# Minibinder variants against a Clostridium Mor domain protein

The target is the Mor transcription activator domain-containing protein from Clostridium.

Target sequence: MSYIKATEVLPKEVLDLIQEYVEGKYIYIPKKECNRKPWGETTKSKKETYNRNLQIYKKYKEGISIKDLSEMYYLSPKSIQRIILKIKREI

Starting binder sequence: GPGDEDDAKHIIKHFQRLRRQTSDPKLKLLFDLLVRFIESLIKIIRAVAADPNPSAAAKRYIFVTMRVLQSVAGLLIDVVRRQQ

In silico complex, binder last:
Amino acid sequence: MSYIKATEVLPKEVLDLIQEYVEGKYIYIPKKECNRKPWGETTKSKKETYNRNLQIYKKYKEGISIKDLSEMYYLSPKSIQRIILKIKREI
Amino acid sequence: GPGDEDDAKHIIKHFQRLRRQTSDPKLKLLFDLLVRFIESLIKIIRAVAADPNPSAAAKRYIFVTMRVLQSVAGLLIDVVRRQQ
Repeated sequence: MSYIKATEVLPKEVLDLIQEYVEGKYIYIPKKECNRKPWGETTKSKKETYNRNLQIYKKYKEGISIKDLSEMYYLSPKSIQRIILKIKREI
Repeated sequence: GPGDEDDAKHIIKHFQRLRRQTSDPKLKLLFDLLVRFIESLIKIIRAVAADPNPSAAAKRYIFVTMRVLQSVAGLLIDVVRRQQ
């Protein structure tokens, strides 16, 4: 179980409209209870974020522009730049 | 964390762009509602940023909600493209 249902954060009217177009698809983010690890939720979330950030940096080094990364990951260009600099400092 | 407000504003611009690309009135309504929802989320992001000791629950809510919105954006870009 890797996801949190969109029903936990989005208004019903928004969810109903989304469901008209994306039948059978749900958005999930890991939940503590689904993990069988009473403590590991925060550590797992940090690891997933770090792995995403490594993938962003890898793509940047392969020549993908900051603008394209911003569109691919739905993060502002400033956040993409911050991630690239943070990973670069750590390697 | 830092950049949450900028990230939320980026997603608003993305939904507004998708809204302009579709002629489907229900999709246009959905994008309008998503923008209104994100505008409310930005108020929470600002309140958390101004709080010297923000609750873990508020930080988690922002984190989870931003991840949901990013996933929704990916799904709805596919929907708009398939209408083209």

All structures and outcomes here are computational predictions that have not been tested experimentally.

## The surface around target Y74 and S76

The first candidate carries I77R in binder helix 3 and scores far above the starting design, so the mutation is carried forward. The isoleucine only grazes target Y74, and the arginine lies at the edge of contact with target E71 and Y74. A positive charge near the glutamate may suit this spot better than a hydrocarbon, although such faint contacts do not explain the size of the gain.

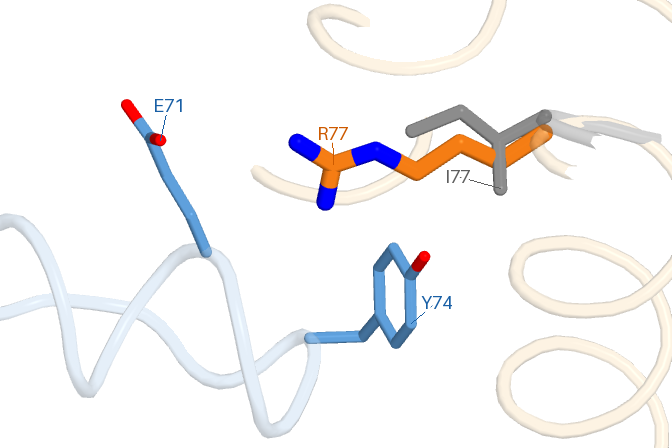
Binder mutation I77R beside target E71 and Y74, with the old side chain in gray, the new one in orange and target residues in blue. These views use one predicted model apiece and draw its polar contacts as dashes; a bond that most other predictions lack is treated as absent in the text.

Together, H10F and H14S in binder helix 1 are predicted to stabilize the complex, and both join the best design so far. F10 gives up the histidine's hydrogen bonds to target S70 and L75, but still lies against target S70, Y74, L75 and S76 and also reaches E71 and P77. The smaller S14 leaves target E71 while staying against Y74. Nearby, binder R77 now hydrogen-bonds to the backbone of target E71 and rests on Y74, and the backbone of binder A73 bonds to that tyrosine. Broader packing and more room for the arginine could both contribute, but this candidate cannot separate the mutations.

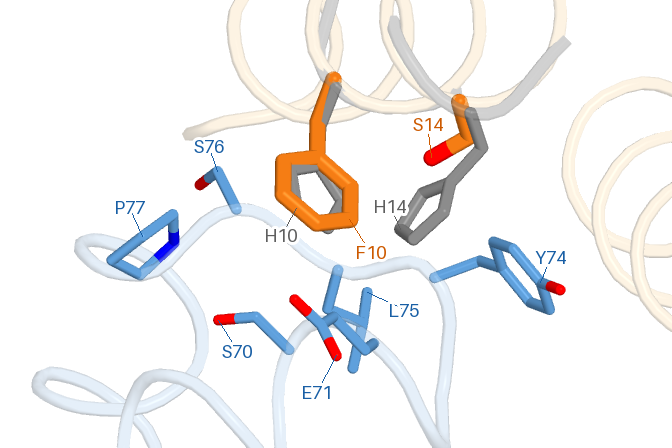
Binder mutations H10F and H14S with target S70, E71 and Y74 through P77.

With F10N, predicted affinity decreases, and the phenylalanine stays. Asparagine restores a hydrogen bond to the backbone of target L75, but its packing shrinks to target L75 and S76. Wide coverage by a ring appears to be worth more here than that polar bond.

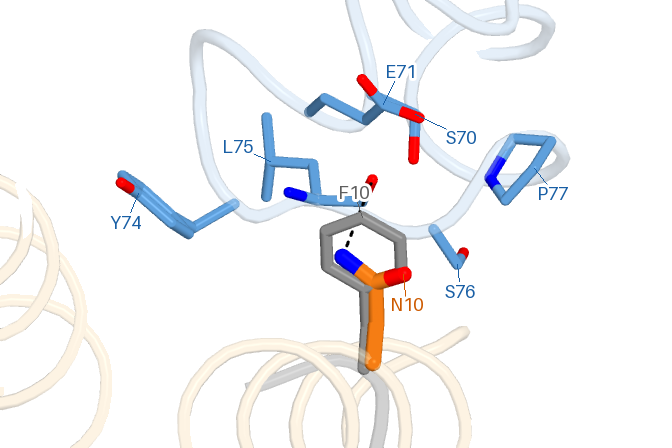
Binder mutation F10N with target S70, E71 and Y74 through P77.

D7T, also in binder helix 1, is predicted to destabilize the complex greatly and is dropped. The aspartate sits against target L75 and hydrogen-bonds to the backbone of S76 and the side chains of S76 and S79. Threonine preserves all of this except the bond to the S76 side chain, while binder V68 gains contact with target A6. A short carboxylate, whose oxygens can each accept hydrogen bonds, probably fits these serines better than a hydroxyl does.

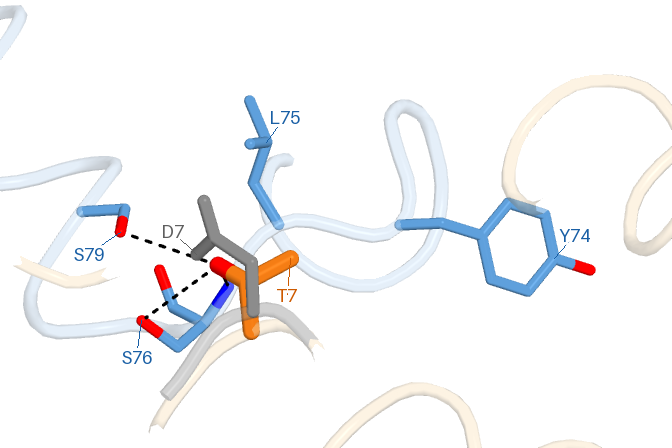
Binder mutation D7T near target Y74, L75, S76 and S79.

## The target helix from V14 to V22

The candidate with D24Y, in the loop before binder helix 2, scores below the best design so far. D24 touches target Y21 and hydrogen-bonds to it, whereas the tyrosine finds no lasting partner. The aspartate is retained; its short side chain seems well placed to meet the target's hydroxyl.

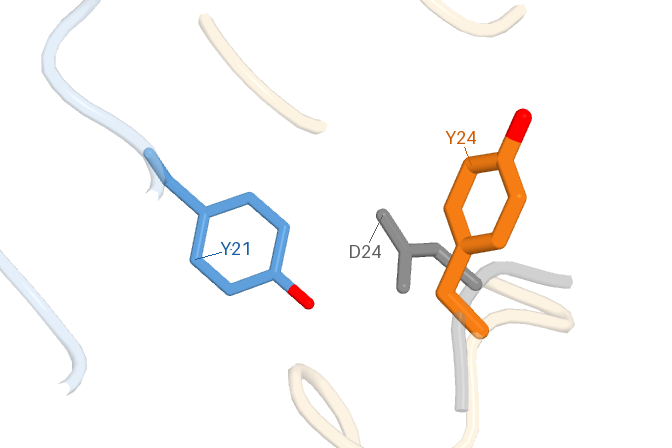
Binder mutation D24Y and target Y21.

L75A in binder helix 3 is predicted to be harmless, with no clear gain, and is not adopted. The leucine contacts target K25, while the alanine contacts target V22 and Y26. A large side chain appears unnecessary at this position.

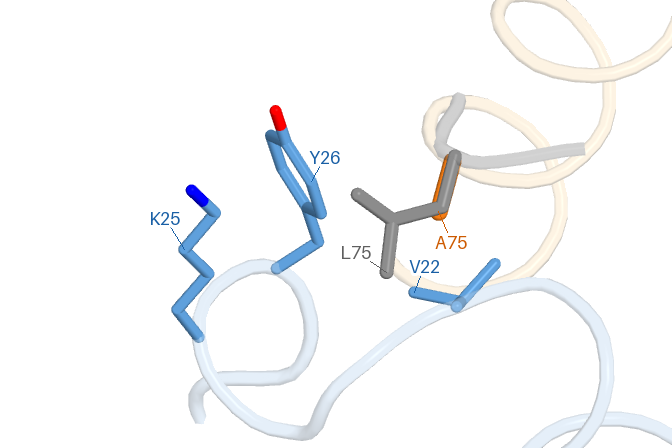
Binder mutation L75A with target V22, K25 and Y26.

Predicted affinity decreases with L30F in binder helix 2, so the leucine remains. Both side chains lie on the hydrophobic patch of target V14, L17 and I18. With phenylalanine, however, binder L29 loses target L17, while binder V64 and R67 gain packing against target V9 and T49, respectively. The ring may be too bulky to occupy the patch without shifting its neighbors.

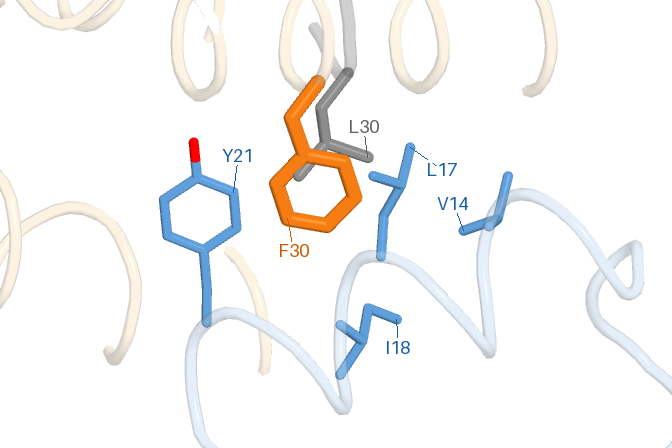
Binder mutation L30F against target V14, L17, I18 and Y21.

## The regions around target W39 and Y21

F63L in binder helix 3 is predicted to be harmful and is set aside. The phenylalanine rests against target W39, but leucine makes no consistent contact, and the backbone bond from binder A73 to target Y74 also disappears. The aromatic ring likely supplies reach and a flat surface that leucine lacks.

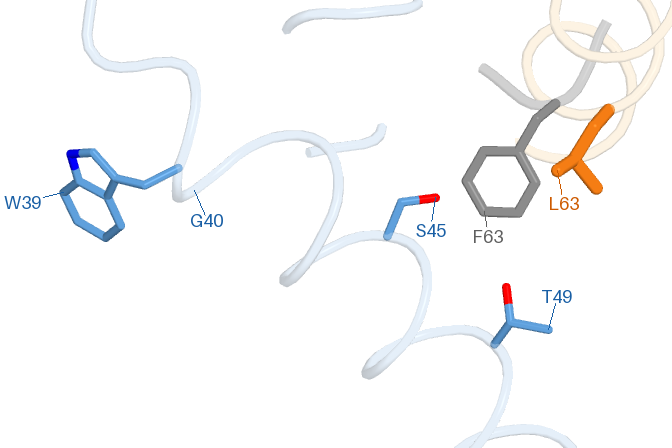
Binder mutation F63L near target W39, G40, S45 and T49.

A candidate bearing L27Y in binder helix 2 scores below the best design so far and is not kept. Either residue touches target Y21 and bonds to it through the backbone. With tyrosine, though, binder D24 loses its hydrogen bond to Y21 and binder V79 loses contact with it. This suggests that the larger ring disturbs the group of residues holding the target tyrosine.

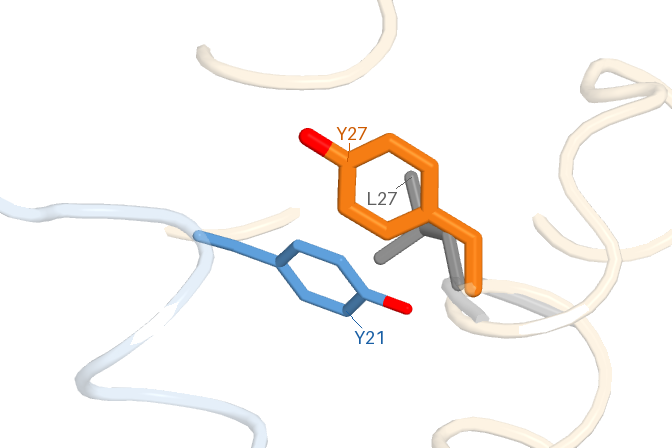
Binder mutation L27Y beside target Y21.

Combining F63T and V72E in binder helix 3 sharply decreases predicted affinity, and neither is retained. Threonine loses target W39, as leucine does at this position, and binder F10 loses target E71. The glutamate stays against target I18, putting a charge on a hydrophobic residue where valine was a natural match. Stripping water from that charge may add to the cost of losing the ring, but V72E is not tested alone.

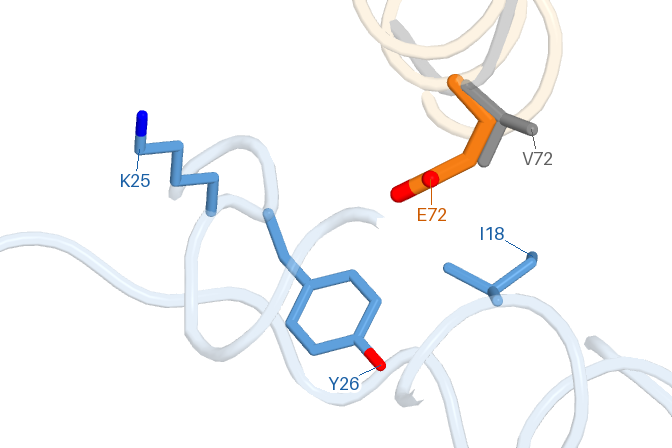
Binder mutation V72E with target I18, K25 and Y26.

L27V in binder helix 2, paired with R67Y in helix 3, is predicted to destabilize the complex, and the pair is dropped. Valine still touches target Y21 but lacks the backbone hydrogen bond, while binder R82 gains a bond to the Y21 backbone. Y67 trades the arginine's hydrogen bond to target T49 for contact with target I29, and removes a positive charge from beside target R52. The lost bonds may outweigh any relief of repulsion, though each mutation's share is unknown.

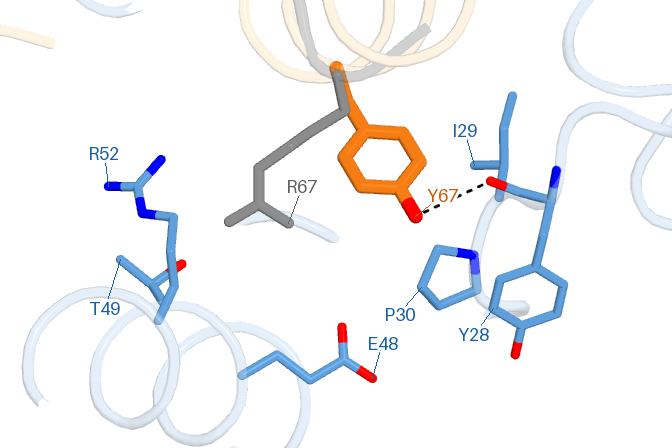
Binder mutation R67Y among target Y28, I29, P30, E48, T49 and R52.

R60Q in binder helix 3 leaves predicted affinity about the same, so the arginine stays. Arginine lies against target W39, and glutamine against target K32. Neither contact seems to offer an advantage over the other in this design.

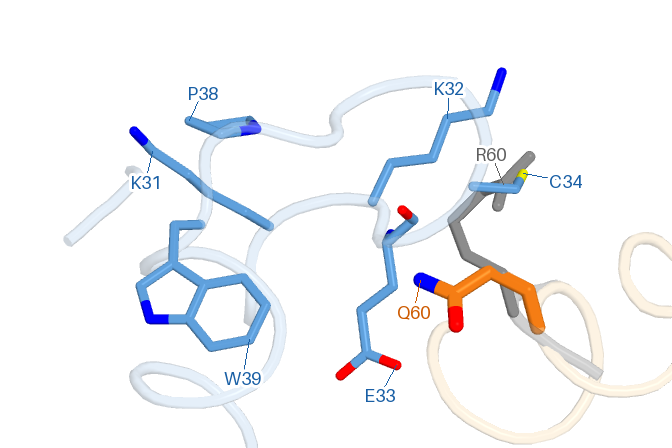
Binder mutation R60Q near target K31 through C34, P38 and W39.

In binder helix 2, K26Y is predicted to be harmful and is not carried forward. The lysine forms a salt bridge with target E20, whereas the tyrosine only brushes target Y21. Losing a charge pair with little packing in return is the likely cause.

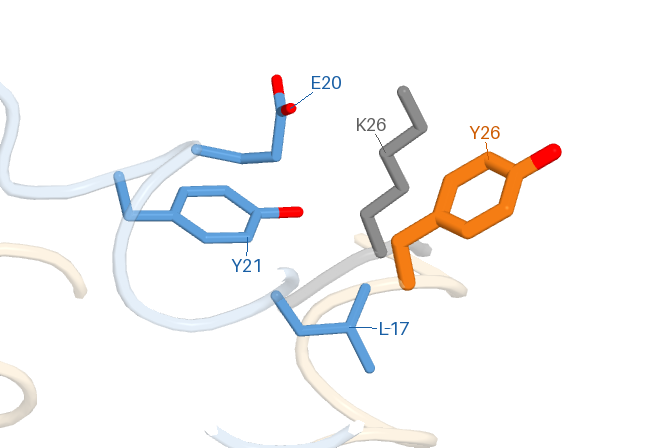
Binder mutation K26Y with target L17, E20 and Y21.

## The target loop from Y74 to S76

The candidate combining D6T in binder helix 1 with Q70V in helix 3 scores far below the best design so far and is discarded. D6 is only marginally in contact with target S76 and K78, and T6 with S76 alone. Valine stays against target Y74 but cannot make the glutamine's hydrogen bond to its backbone. Binder R67 also loses its bond to target T49 and its proximity to R52, and binder F10 loses target E71. The missing backbone bond is a plausible cause, but the effect of D6T cannot be separated out.

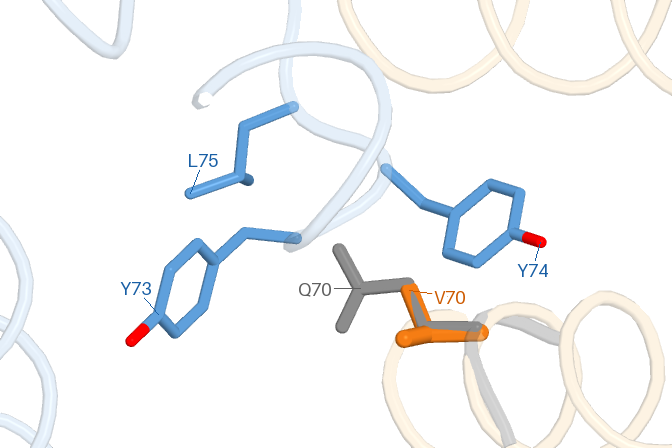
Binder mutation Q70V beside target Y73, Y74 and L75.

With D7E in binder helix 1, predicted affinity decreases steeply, and the aspartate is kept. Glutamate makes the same hydrogen bonds to target S76 and S79 and adds packing against S76. Elsewhere, binder F10 loses target E71, binder R67 loses its bond to target T49, and binder V68 gains target A6. These changes do not readily explain so large a drop, though the longer side chain may shift the binder to keep its bonds. Taken with D7T, the result suggests that both length and the carboxylate matter.

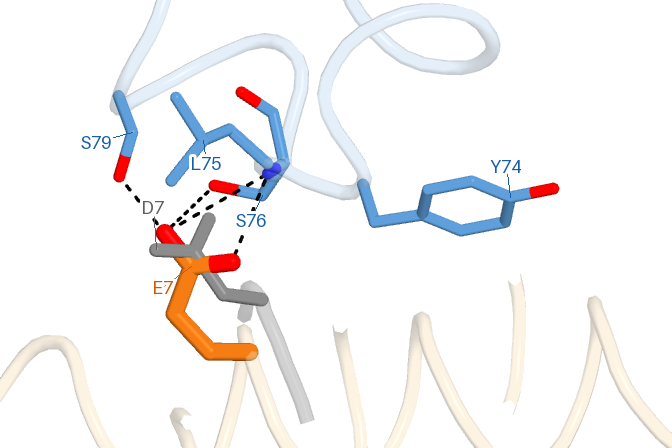
Binder mutation D7E near target Y74, L75, S76 and S79.

Q70W in binder helix 3 is predicted to be very harmful, so the glutamine remains. Tryptophan keeps the contact with target Y74 and the bond to its backbone, and also reaches target L75, while binder R67 no longer lies close to target R52. The contacts alone do not account for the loss. One possibility is that the site suits a slim, flexible hydrogen-bond donor, which neither tryptophan nor valine provides.

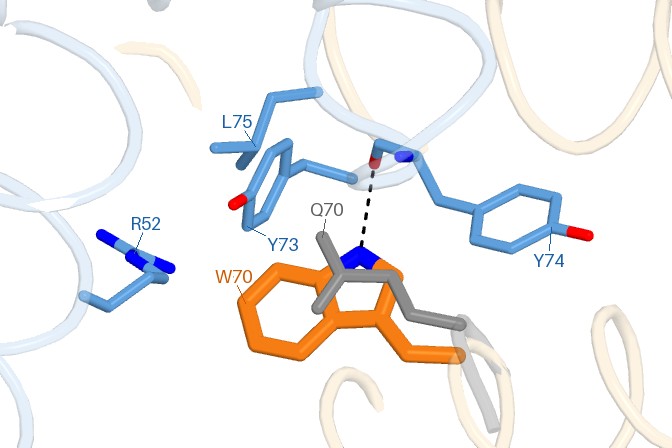
Binder mutation Q70W with target R52, Y73, Y74 and L75.

L18Y in binder helix 1 is predicted to be helpful and joins the best design so far. The leucine has no persistent target contact, whereas the tyrosine both touches target Y74 and hydrogen-bonds to it. Binder I11 also comes against Y74, and binder R60 forms a salt bridge with target E41. The longer, hydroxyl-tipped side chain probably helps enclose the target tyrosine.

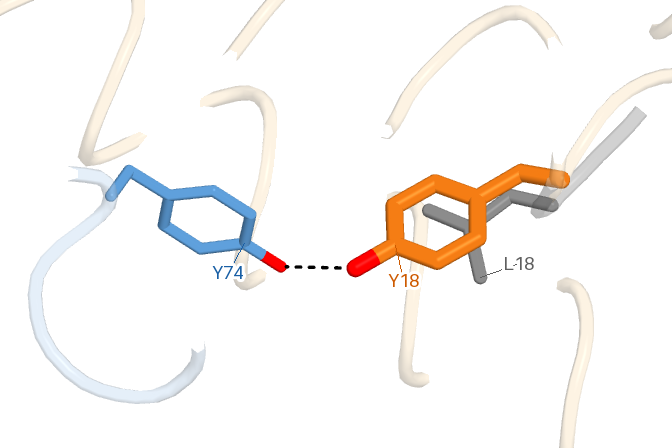
Binder mutation L18Y beside target Y74.

## The interface as a whole

The best design overall carries H10F, H14S, L18Y and I77R. It scores far above the starting design, and its interface is predicted with confidence.

Final binder sequence: GPGDEDDAKFIIKSFQRYRRQTSDPKLKLLFDLLVRFIESLIKIIRAVAADPNPSAAAKRYIFVTMRVLQSVAGLLRDVVRRQQ

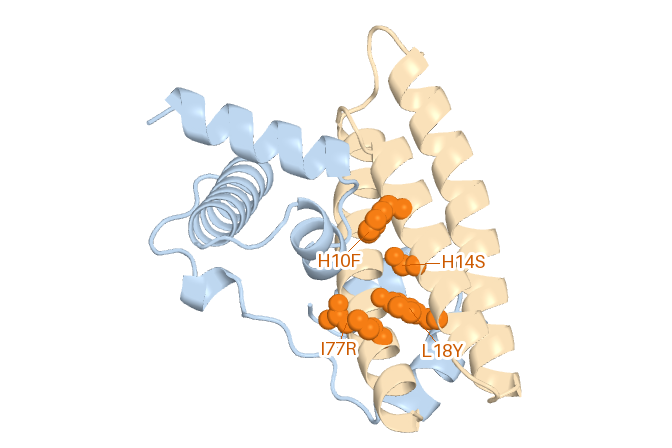
The whole final complex, with the target in pale blue, the binder in pale orange and side chains that differ from the start as orange spheres.

The predictions favor a binder that surrounds target Y74 and covers the adjoining surface. That calls for a broad aromatic ring at binder position 10, a tyrosine at 18, and an arginine at 77 that bonds to target Y74 and the E71 backbone. Serine at 14 fits this arrangement, although its own contribution is not isolated. Aspartate at 7, facing target S76 and S79, and glutamine at 70, facing the Y74 backbone, appear especially demanding: even replacements that keep their hydrogen bonds are predicted to be very harmful.

Along the target helix bearing Y21, the predictions favor leucines at binder positions 27 and 30, flanked by aspartate at 24 for target Y21 and lysine at 26 for target E20. Larger aromatic residues are best avoided at all of these positions. Binder position 63, by contrast, favors its phenylalanine, which meets target W39 or, in the final design, S45. Paired mutations give weaker support for keeping arginine at 67 and for avoiding a charge at 72, against target I18. Binder positions 60 and 75 tolerate the substitutions tried and appear to leave the most freedom.